Biochemist: Which surface of the target does the binder cover?

Structural biologist: Mostly a helical patch rich in lysines and acidic side chains, along with a neighbouring strand. The target is a glutaredoxin domain-containing protein from Saccharomycetaceae, and the binder is an antibody Fv. None of these binders has been made or tested, so structures and outcomes alike are predictions.

Biochemist: The target sequence is: MVSQETINHVKDLINEKDVFVASKSYCPYSKAALNTLFTELNVPTSKALVLQVNQLPEGSDIQDALLELTGQRTVPNIYIKGKHIGGNDDLQILKQSGKLEKLLEGILE

The starting design is: VH: EVQLQQSGPELVKPGASVKMSCKASGYTFIKYYMHWVKQKPGQGLEWIGFISPKFNLIKYNEKFKGKATLTSDKSSSTAYMELSSLTSKDSAVYYCARGEWDSDAMDYWGQGTTLTVSS VL: DVLMTQTPLSLPVSLGDQASISCRSSQSVLLNRYENYLEWYLQKPGQSPKLLIYKASERASGVPDRFSGSGSGTDFTLKISRVEAEDLGVYYCFQSLHVPFTFGGGTKLEIK

Structure prediction before any mutation:
């Protein structure tokens, strides 16, 4: 059971920067999402918080909190401007439809 | 108030090209996508594509690639669609429509441009 | 391409009746478990289409509250609680998630 304190902390993390990604360093879907955001679209790293939850002692608790908040425990778990985007598949759909650039307005450049 | 004013009706011969316009007013032109939609007489609606003036992003329905070319002019707040190699199958009303601020819902539409290709 | 299937093709009504129009998509238009990229438009004779509903259930500005949208994923419904004469015309659903964006075939709301 994830505590309300942990849930509130994760809400703060989600809203700390314009982009939030819960990731695992070995996950190919996490790598693809990060590549799309930071290499293909050039989101500045200063405007993003990327948590490699496999490298954090509290990583599993963070994923449990995200599950409670969103219904998604899996990585990547992505927020843009406080809006839950979902995983890599959701991110790629937004990119293919031209919606992702609109969501990142004001973040890019 | 938001308005999309489209260019007047066109009567053209097969094989020609036509370029129609959609002049926007009452909002910040570059903040929205401009969609184009085809409607043959007595038939339903078909999405052609959109252009984002801000991002120079263009998406086409694959069916219209090579037929339609979307452009815009930020200084005149005008979107354009050119249709090439016209045939009688291109006879239709063509609408421009603004994509809503946070979605691609088309919240304001032009009056339509009627294209007639006489064979 | 996402196929949008509307039923019925024609919906005869008396003024004041409730009307219900169905739209089914061949692929889900739900993103991130919450947002359905599905719109409803009304086209009156000789006029341009007009946006009624976006995100499956949100009324566009100036649309009367007798119009309501519901559904999620692949199955959607537009309801008109009390049909008025200005509601007559052809209703189209539209998915705006997967390129190419696609319209349903239309439902003509007409007087019995």
């Amino acid at each position: 059971m994830v505590s309300q304190e942990t849930i509130n902390h994760v809400k703060d993390l989600i809203n700390e920067k314009d982009v939030f990604v819960a990731s695992k360093s070995y996950c190919p879907y996490s790598k693809a999402a990060l590549n799309t955001l930071f290499t293909e679209l050039n989101v500045p790293t200063s405007k993003a918080l990327v948590l490699q939850v496999n490298q954090l002692p509290e990583g599993s608790d963070i994923q449990d909190a995200l599950l409670e908040l969103t219904g998604q425990r899996t990585v990547p778990n992505i927020y843009i401007k406080g809006k839950h985007i979902g995983g890599n598949d959701d991110l790629q759909i937004l990119k293919q439809s031209g919606k992702l650039e609109k969501l990142l307005e004001g973040i890019l450049e | 108030e938001v308005q999309l004013q489209q260019s007047g009706p066109e009567l053209v011969k097969p094989g020609a090209s036509v370029k129609m316009s959609c002049k926007a007013s009452g909002y910040t032109f570059i903040k929205y996508y401009m969609h184009w939609v085809k409607q043959k007489p007595g038939q339903g609606l078909e999405w052609i594509g959109f252009i984002s003036p801000k991002f120079n992003l263009i998406k086409y329905n694959e069916k219209f690639k090579g037929k339609a070319t979307l452009t815009s002019d930020k200084s005149s707040s005008t979107a354009y669609m050119e249709l090439s190699s016209l045939t009688s199958k291109d006879s239709a009303v063509y609408y421009c429509a603004r994509g809503e601020w946070d979605s691609d819902a088309m919240d304001y539409w032009g009056q339509g441009t009627t294209l007639t290709v006489s064979s | 391409d996402v196929l949008m299937t509307q039923t019925p093709l024609s919906l005869p009504v008396s003024l004041g009746d409730q009307a219900s129009i169905s739209c089914r998509s061949s692929q889900s238009v739900l993103l991130n478990r919450y947002e359905n990229y599905l719109e409803w438009y009304l086209q009156k004779p000789g006029q341009s289409p007009k946006l009624l509903i976006y995100k499956a259930s949100e009324r566009a500005s100036g649309v009367p509250d007798r119009f309501s949208g519901s559904g999620s994923g692949t199955d959607f419904t537009l309801k008109i609680s009390r049909v008025e004469a200005e509601d007559l015309g052809v209703y189209y659903c539209f998915q705006s998630l997967h390129v190419p964006f696609t319209f349903g075939g239309g439902t003509k709301l007409e007087i019995k």

How do we keep track?

Structural biologist: Binder residues carry VH or VL and are numbered sequentially along each chain, not by an antibody scheme. Unmarked residues are the target's. Each mutant is built on and compared with the reference, the best design so far.

Biochemist: Take arginine in place of VH Phe55, which lies against Glu101, and glycine in place of VH Asp104, which forms a salt bridge with Lys99.

Structural biologist: The mutant comes out about level in the prediction, so the reference stays. The arginine rests on Glu105, and the glycine hardly reaches Lys99. New hydrogen bonds from VH Ile30 and VH Ser52 to Lys102 may offset the lost bridge.

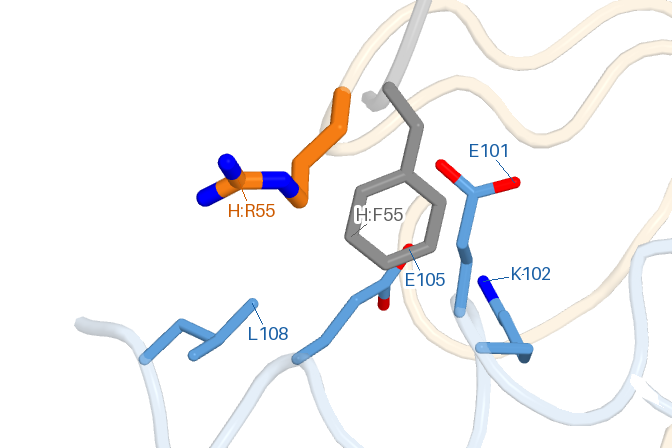
Arginine (orange) in place of VH Phe55 (gray), with target Glu101, Lys102, Glu105 and Leu108 (blue). These views use one predicted model apiece and draw its polar contacts as dashes; some don't hold up in repeat predictions, and the text doesn't count them.

Biochemist: What about aspartate in place of VH Glu100, whose backbone hydrogen-bonds to Lys102, with leucine in place of VL Phe101, which touches Ser97?

Structural biologist: That pair comes out behind in the prediction. The aspartate only grazes Lys102, and the leucine finds no lasting contact. Either loss could be responsible.

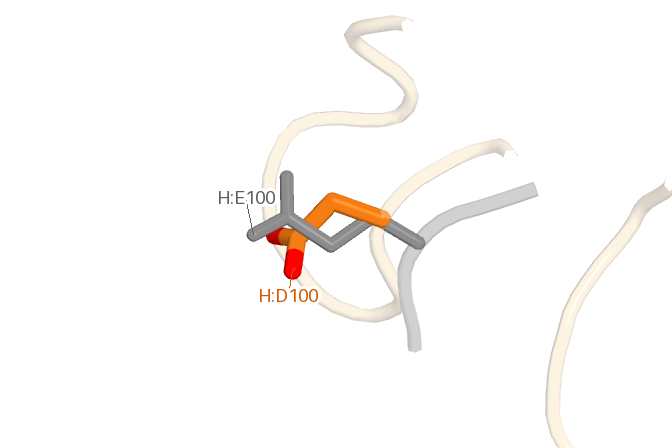
Aspartate in place of VH Glu100, with no target residue close enough to draw.

Biochemist: And threonine in place of VH Phe50, which also touches Ser97, with aspartate in place of VH Trp101, which just brushes Lys102?

Structural biologist: The prediction is essentially unchanged. The threonine loses contact, while the aspartate forms a salt bridge with Lys102 but sits near the like-charged Glu105. Gains and costs plausibly cancel.

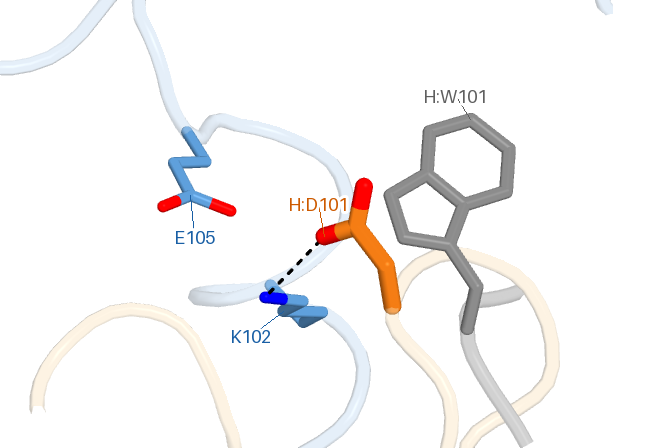
Aspartate in place of VH Trp101, with target Lys102 and Glu105.

Biochemist: Next is leucine in place of VH Phe55, on Glu101, and isoleucine in place of VL Tyr34, which touches Thr70 and His84 and hydrogen-bonds to the Thr70 backbone.

Structural biologist: It comes out roughly even. The leucine still meets Glu101, and the isoleucine makes no stable contact. The tyrosine's interactions seem dispensable, although a new bond from VL Asn32 to the Ile85 backbone may compensate.

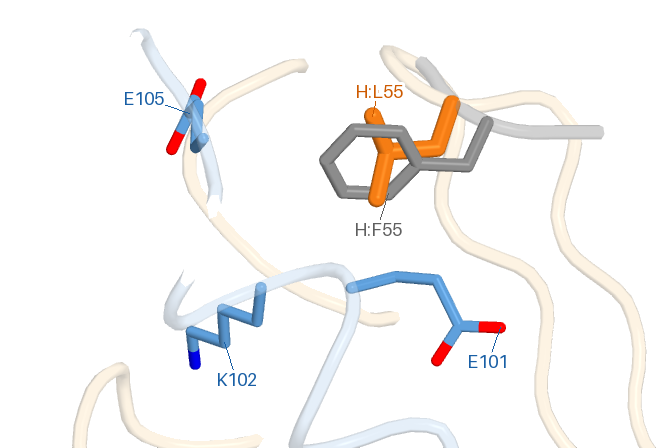
Leucine in place of VH Phe55, with target Glu101, Lys102 and Glu105.

Biochemist: How does lysine in place of VH Asp104, the partner of Lys99, fare?

Structural biologist: It comes out far behind in the prediction, with no reliable bound arrangement from which to read contacts. Since the earlier mutant with glycine here holds level, repulsion from Lys99 is a likelier cause than the missing salt bridge alone.

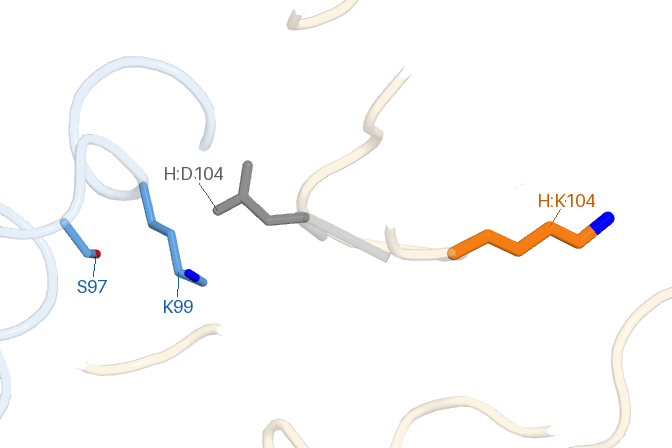
Lysine in place of VH Asp104, laid onto the reference pose, with target Ser97 and Lys99.

Biochemist: Consider glutamine in place of VL Arg33, which leans on Gln72, and aspartate in place of VL Leu97, which leans on Ile93.

Structural biologist: The prediction puts this mutant far behind and cannot place it on the target with confidence. A carboxylate against nonpolar Ile93 is a plausible cause, but the two mutations are not separated.

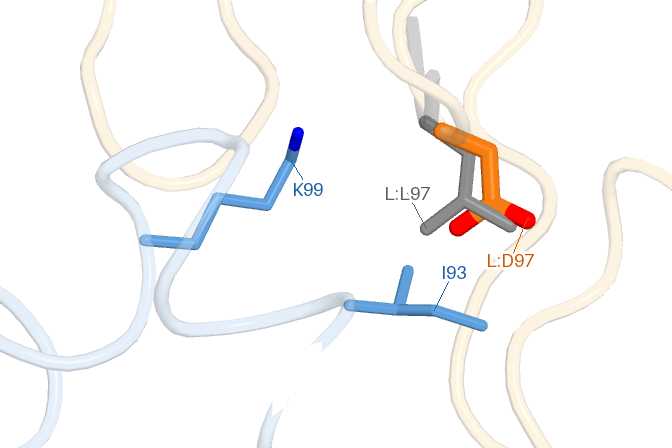
Aspartate in place of VL Leu97, with target Ile93 and Lys99.

Biochemist: What of isoleucine in place of VH Asp102, which has no consistent contact, and phenylalanine in place of VL Tyr37, which lies against Lys99?

Structural biologist: This mutant comes out ahead in the prediction and becomes the reference. The isoleucine nestles against Lys102 and Leu103, and its backbone hydrogen-bonds to Lys99, which the phenylalanine still touches. A nonpolar side chain probably suits Leu103 and the hydrocarbon stem of Lys102, though either mutation may contribute. A like-charge approach between VL Lys55 and Lys83 also disappears.

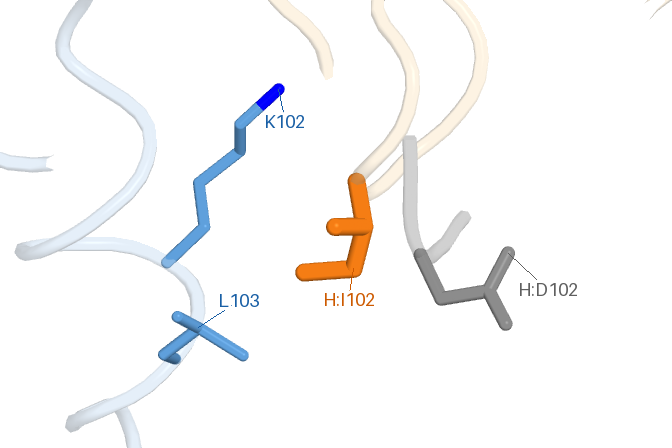
Isoleucine in place of VH Asp102, with target Lys102 and Leu103.

Biochemist: Then comes proline in place of VL Tyr34, which now only skims Lys83, with lysine in place of VL Leu97, on Ile93.

Structural biologist: Together they come out behind. The lysine still touches Ile93, and the proline has no regular partner. VL Leu31 slips off Ile93, and the VH Ser103 backbone loses its bond to Lys99. Proline may distort its loop, or charge may be unwelcome beside Ile93.

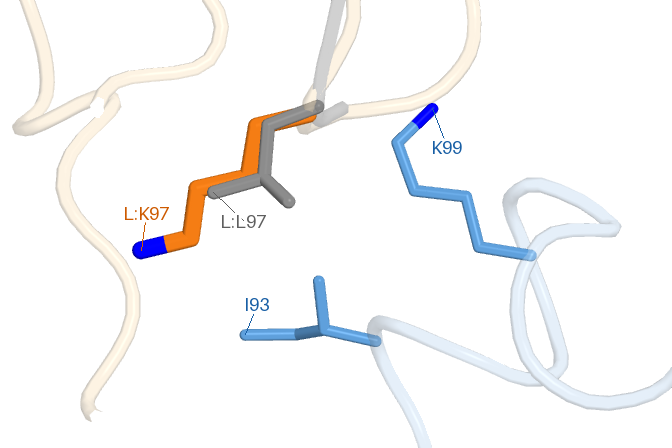
Lysine in place of VL Leu97, with target Ile93 and Lys99.

Biochemist: Suppose we have tryptophan in place of VH Tyr33 and leucine in place of VL Val99. The tyrosine touches Gly98 and Lys102 and hydrogen-bonds to the Gly98 backbone, while the valine touches Ser97.

Structural biologist: In the prediction, that comes out behind. Both replacements keep those neighbours, but the bond to Gly98 goes, as does one from VH Lys59 to the Gln96 backbone. Extra bulk may push these polar partners apart.

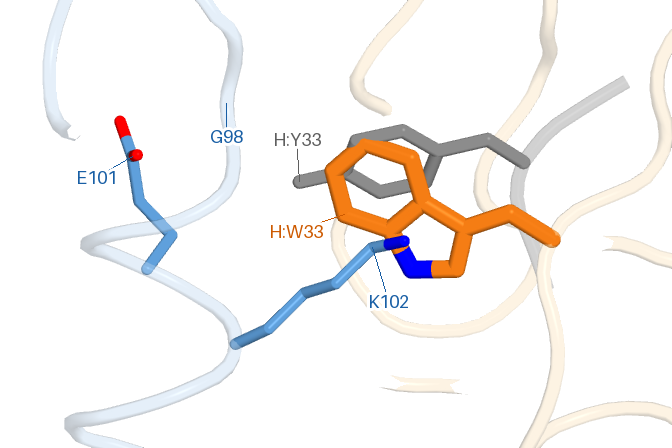
Tryptophan in place of VH Tyr33, with target Gly98, Glu101 and Lys102.

Biochemist: And methionine in place of VH Phe55, which in this reference contacts Glu101 and Lys102?

Structural biologist: It is about a tie, so the mutation is not kept. Methionine retains only Glu101, suggesting that the aromatic ring is not essential.

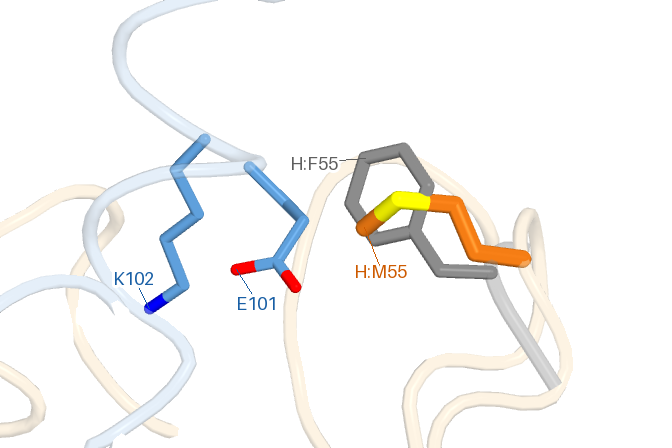
Methionine in place of VH Phe55, with target Glu101 and Lys102.

Biochemist: What happens with glutamate in place of VL Tyr34, at the fringe of Lys83?

Structural biologist: The mutant comes out ahead in the prediction, and the glutamate is carried forward. It scarcely reaches His84, so direct contacts do not explain the gain. Longer-range attraction to Lys83 is one possibility.

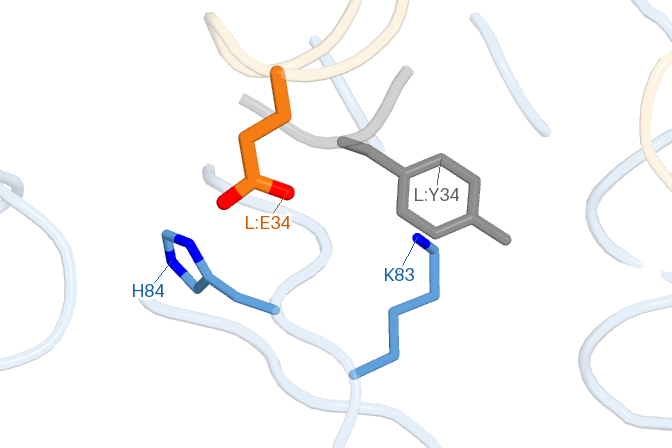
Glutamate in place of VL Tyr34, with target Lys83 and His84.

Biochemist: Now take serine in place of VH Tyr33, on Gly98 and Lys102, with methionine in place of VH Phe55, on Glu101 and Lys102.

Structural biologist: The prediction puts this pair ahead, and both join the reference. The serine hydrogen-bonds to Lys102, and the methionine spans Glu101, Lys102 and Glu105. VH Phe50 moves from Ser97 to Lys102, which VH Leu57 now touches too. Methionine alone makes little difference in the earlier reference, so the smaller serine may be making room for its neighbours to close around Lys102.

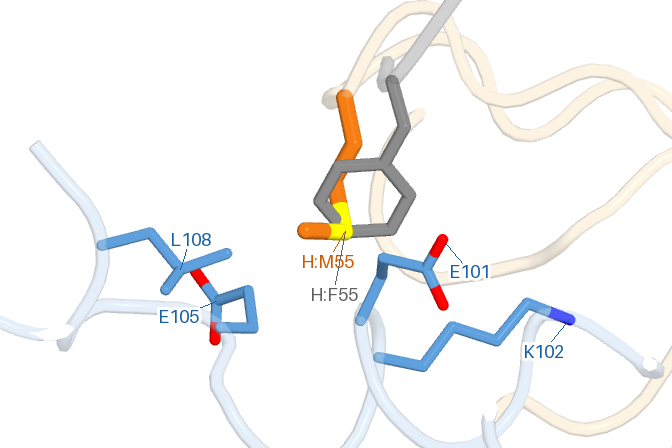
Methionine in place of VH Phe55, with target Glu101, Lys102, Glu105 and Leu108.

Biochemist: How about leucine in place of VL Ser96, whose backbone bonds to Lys99, and tyrosine in place of VL Leu97, on Ile93?

Structural biologist: That mutant comes out behind. Both positions keep their contacts, but the backbones of VH Ile102 and VH Ser103 lose their bonds to Lys99. The larger side chains may disturb how that lysine sits between the chains.

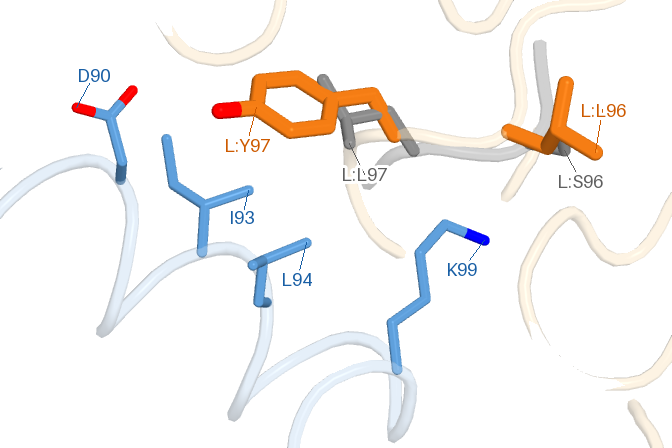
Tyrosine in place of VL Leu97 and leucine in place of VL Ser96, with target Asp90, Ile93, Leu94 and Lys99.

Biochemist: And leucine in place of VL His98, another neighbour of Ile93?

Structural biologist: No real difference emerges in the prediction. Leucine rests on Ile93 as well, apparently doing the same job, and the histidine stays.

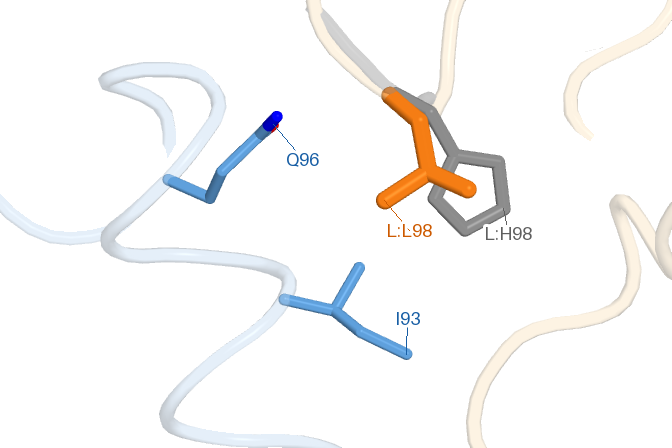
Leucine in place of VL His98, with target Ile93 and Gln96.

Biochemist: Next is isoleucine in place of VH Asp104, now bridging Lys99 and Lys102, with tryptophan in place of VL Val99, which touches Ser97 and bonds through its backbone to Gln96.

Structural biologist: It comes out behind by a wide margin. Both salt bridges vanish, and the tryptophan lies against Gln96 and Ser97 without the backbone bond. VH Ser33 and VH Phe50 also let go of Lys102. Lost charge pairing and added bulk could both matter.

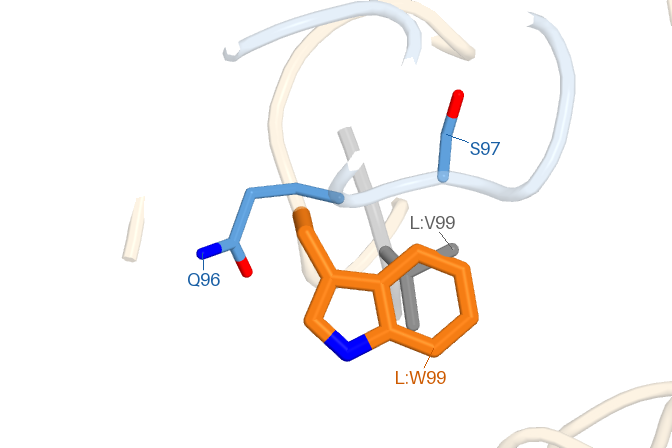
Tryptophan in place of VL Val99, with target Gln96 and Ser97.

Biochemist: What does leucine do in place of VH Ile102, which sits against Lys102 and Leu103 with its backbone bonded to Lys99?

Structural biologist: The two come out about equal in the prediction, so the reference keeps isoleucine. Leucine makes the same contacts, which suggests that the exact branching of this nonpolar side chain matters little.

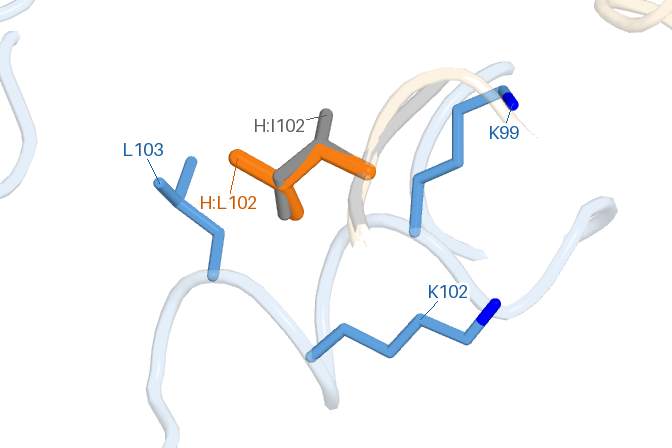
Leucine in place of VH Ile102, with target Lys99, Lys102 and Leu103.

Biochemist: What about phenylalanine in place of VH Ser33, which hydrogen-bonds to Lys102, and alanine in place of VH Phe50, which flanks the same lysine?

Structural biologist: The pair falls far behind in the prediction. The new ring touches Lys102 but offers no hydrogen bond, and the alanine is out of contact. VH Met55 and VH Leu57 lose that lysine too, so the whole cluster around it seems to loosen.

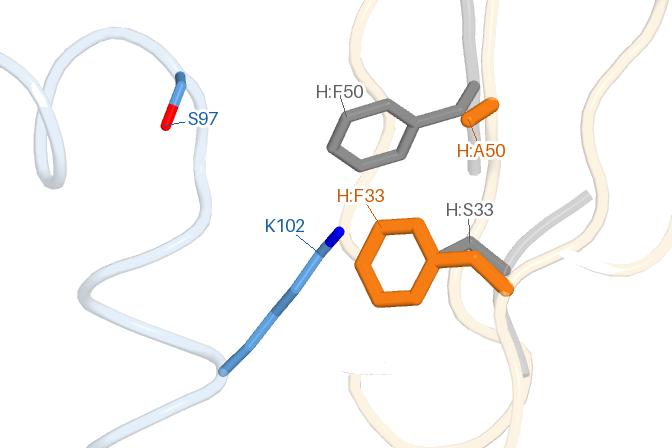
Phenylalanine in place of VH Ser33 and alanine in place of VH Phe50, with target Ser97 and Lys102.

Biochemist: And asparagine in place of VH Lys54, which forms a salt bridge with Glu105, with phenylalanine in place of VL Leu31, which covers Asp90, Ile93 and Leu94?

Structural biologist: That mutant comes out about level, and neither mutation is kept. The asparagine hydrogen-bonds to Glu105, while the phenylalanine keeps Asp90 and Leu94 and trades Ile93 for Ile85. The new contacts may roughly stand in for the old.

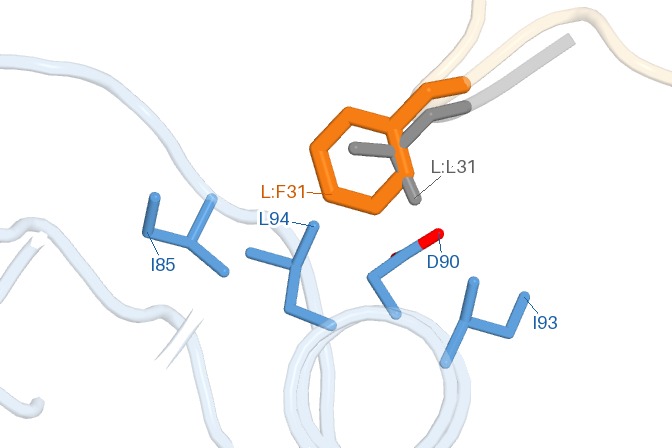
Phenylalanine in place of VL Leu31, with target Ile85, Asp90, Ile93 and Leu94.

Biochemist: Which design is best overall?

Structural biologist: The current reference, which has gained VH Ser33, VH Met55, VH Ile102, VL Glu34 and VL Phe37. It comes out far ahead of the start in the prediction, with a confidently modelled interface. Its sequence is: VH: EVQLQQSGPELVKPGASVKMSCKASGYTFIKYSMHWVKQKPGQGLEWIGFISPKMNLIKYNEKFKGKATLTSDKSSSTAYMELSSLTSKDSAVYYCARGEWISDAMDYWGQGTTLTVSS VL: DVLMTQTPLSLPVSLGDQASISCRSSQSVLLNREENFLEWYLQKPGQSPKLLIYKASERASGVPDRFSGSGSGTDFTLKISRVEAEDLGVYYCFQSLHVPFTFGGGTKLEIK

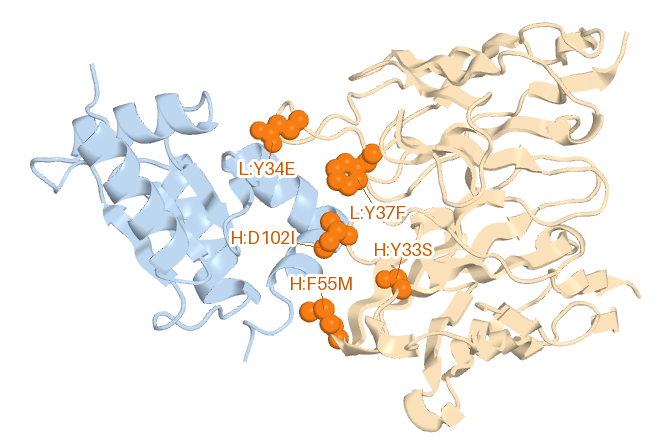
The whole final complex, with the target pale blue, the binder pale orange and the side chains that differ from the start as orange spheres.

Biochemist: So what does this target want from a binder?

Structural biologist: The predictions favor surrounding Lys99 and Lys102. An acid at VH 104 pairs with both, while the backbones of VH 102, VH 103 and VL 96 hydrogen-bond to Lys99. Isoleucine or leucine at VH 102 covers Lys102 and Leu103. A small hydrogen-bonding residue at VH 33 also suits Lys102, in company with nonpolar side chains at VH 50, VH 55 and VH 57.

Farther out, they favor nonpolar residues at VL 31 and VL 97 around Ile93 and Leu94, a compact valine at VL 99 beside Ser97, glutamate at VL 34 near Lys83, and a polar partner for Glu105 at VH 54.

The clearest thing to avoid is positive charge at VH 104. The predictions also disfavor charge at VL 97, added bulk at VL 96, VL 97 or VL 99, and a large ring at VH 33, though those warnings come from paired mutations whose separate effects are unknown.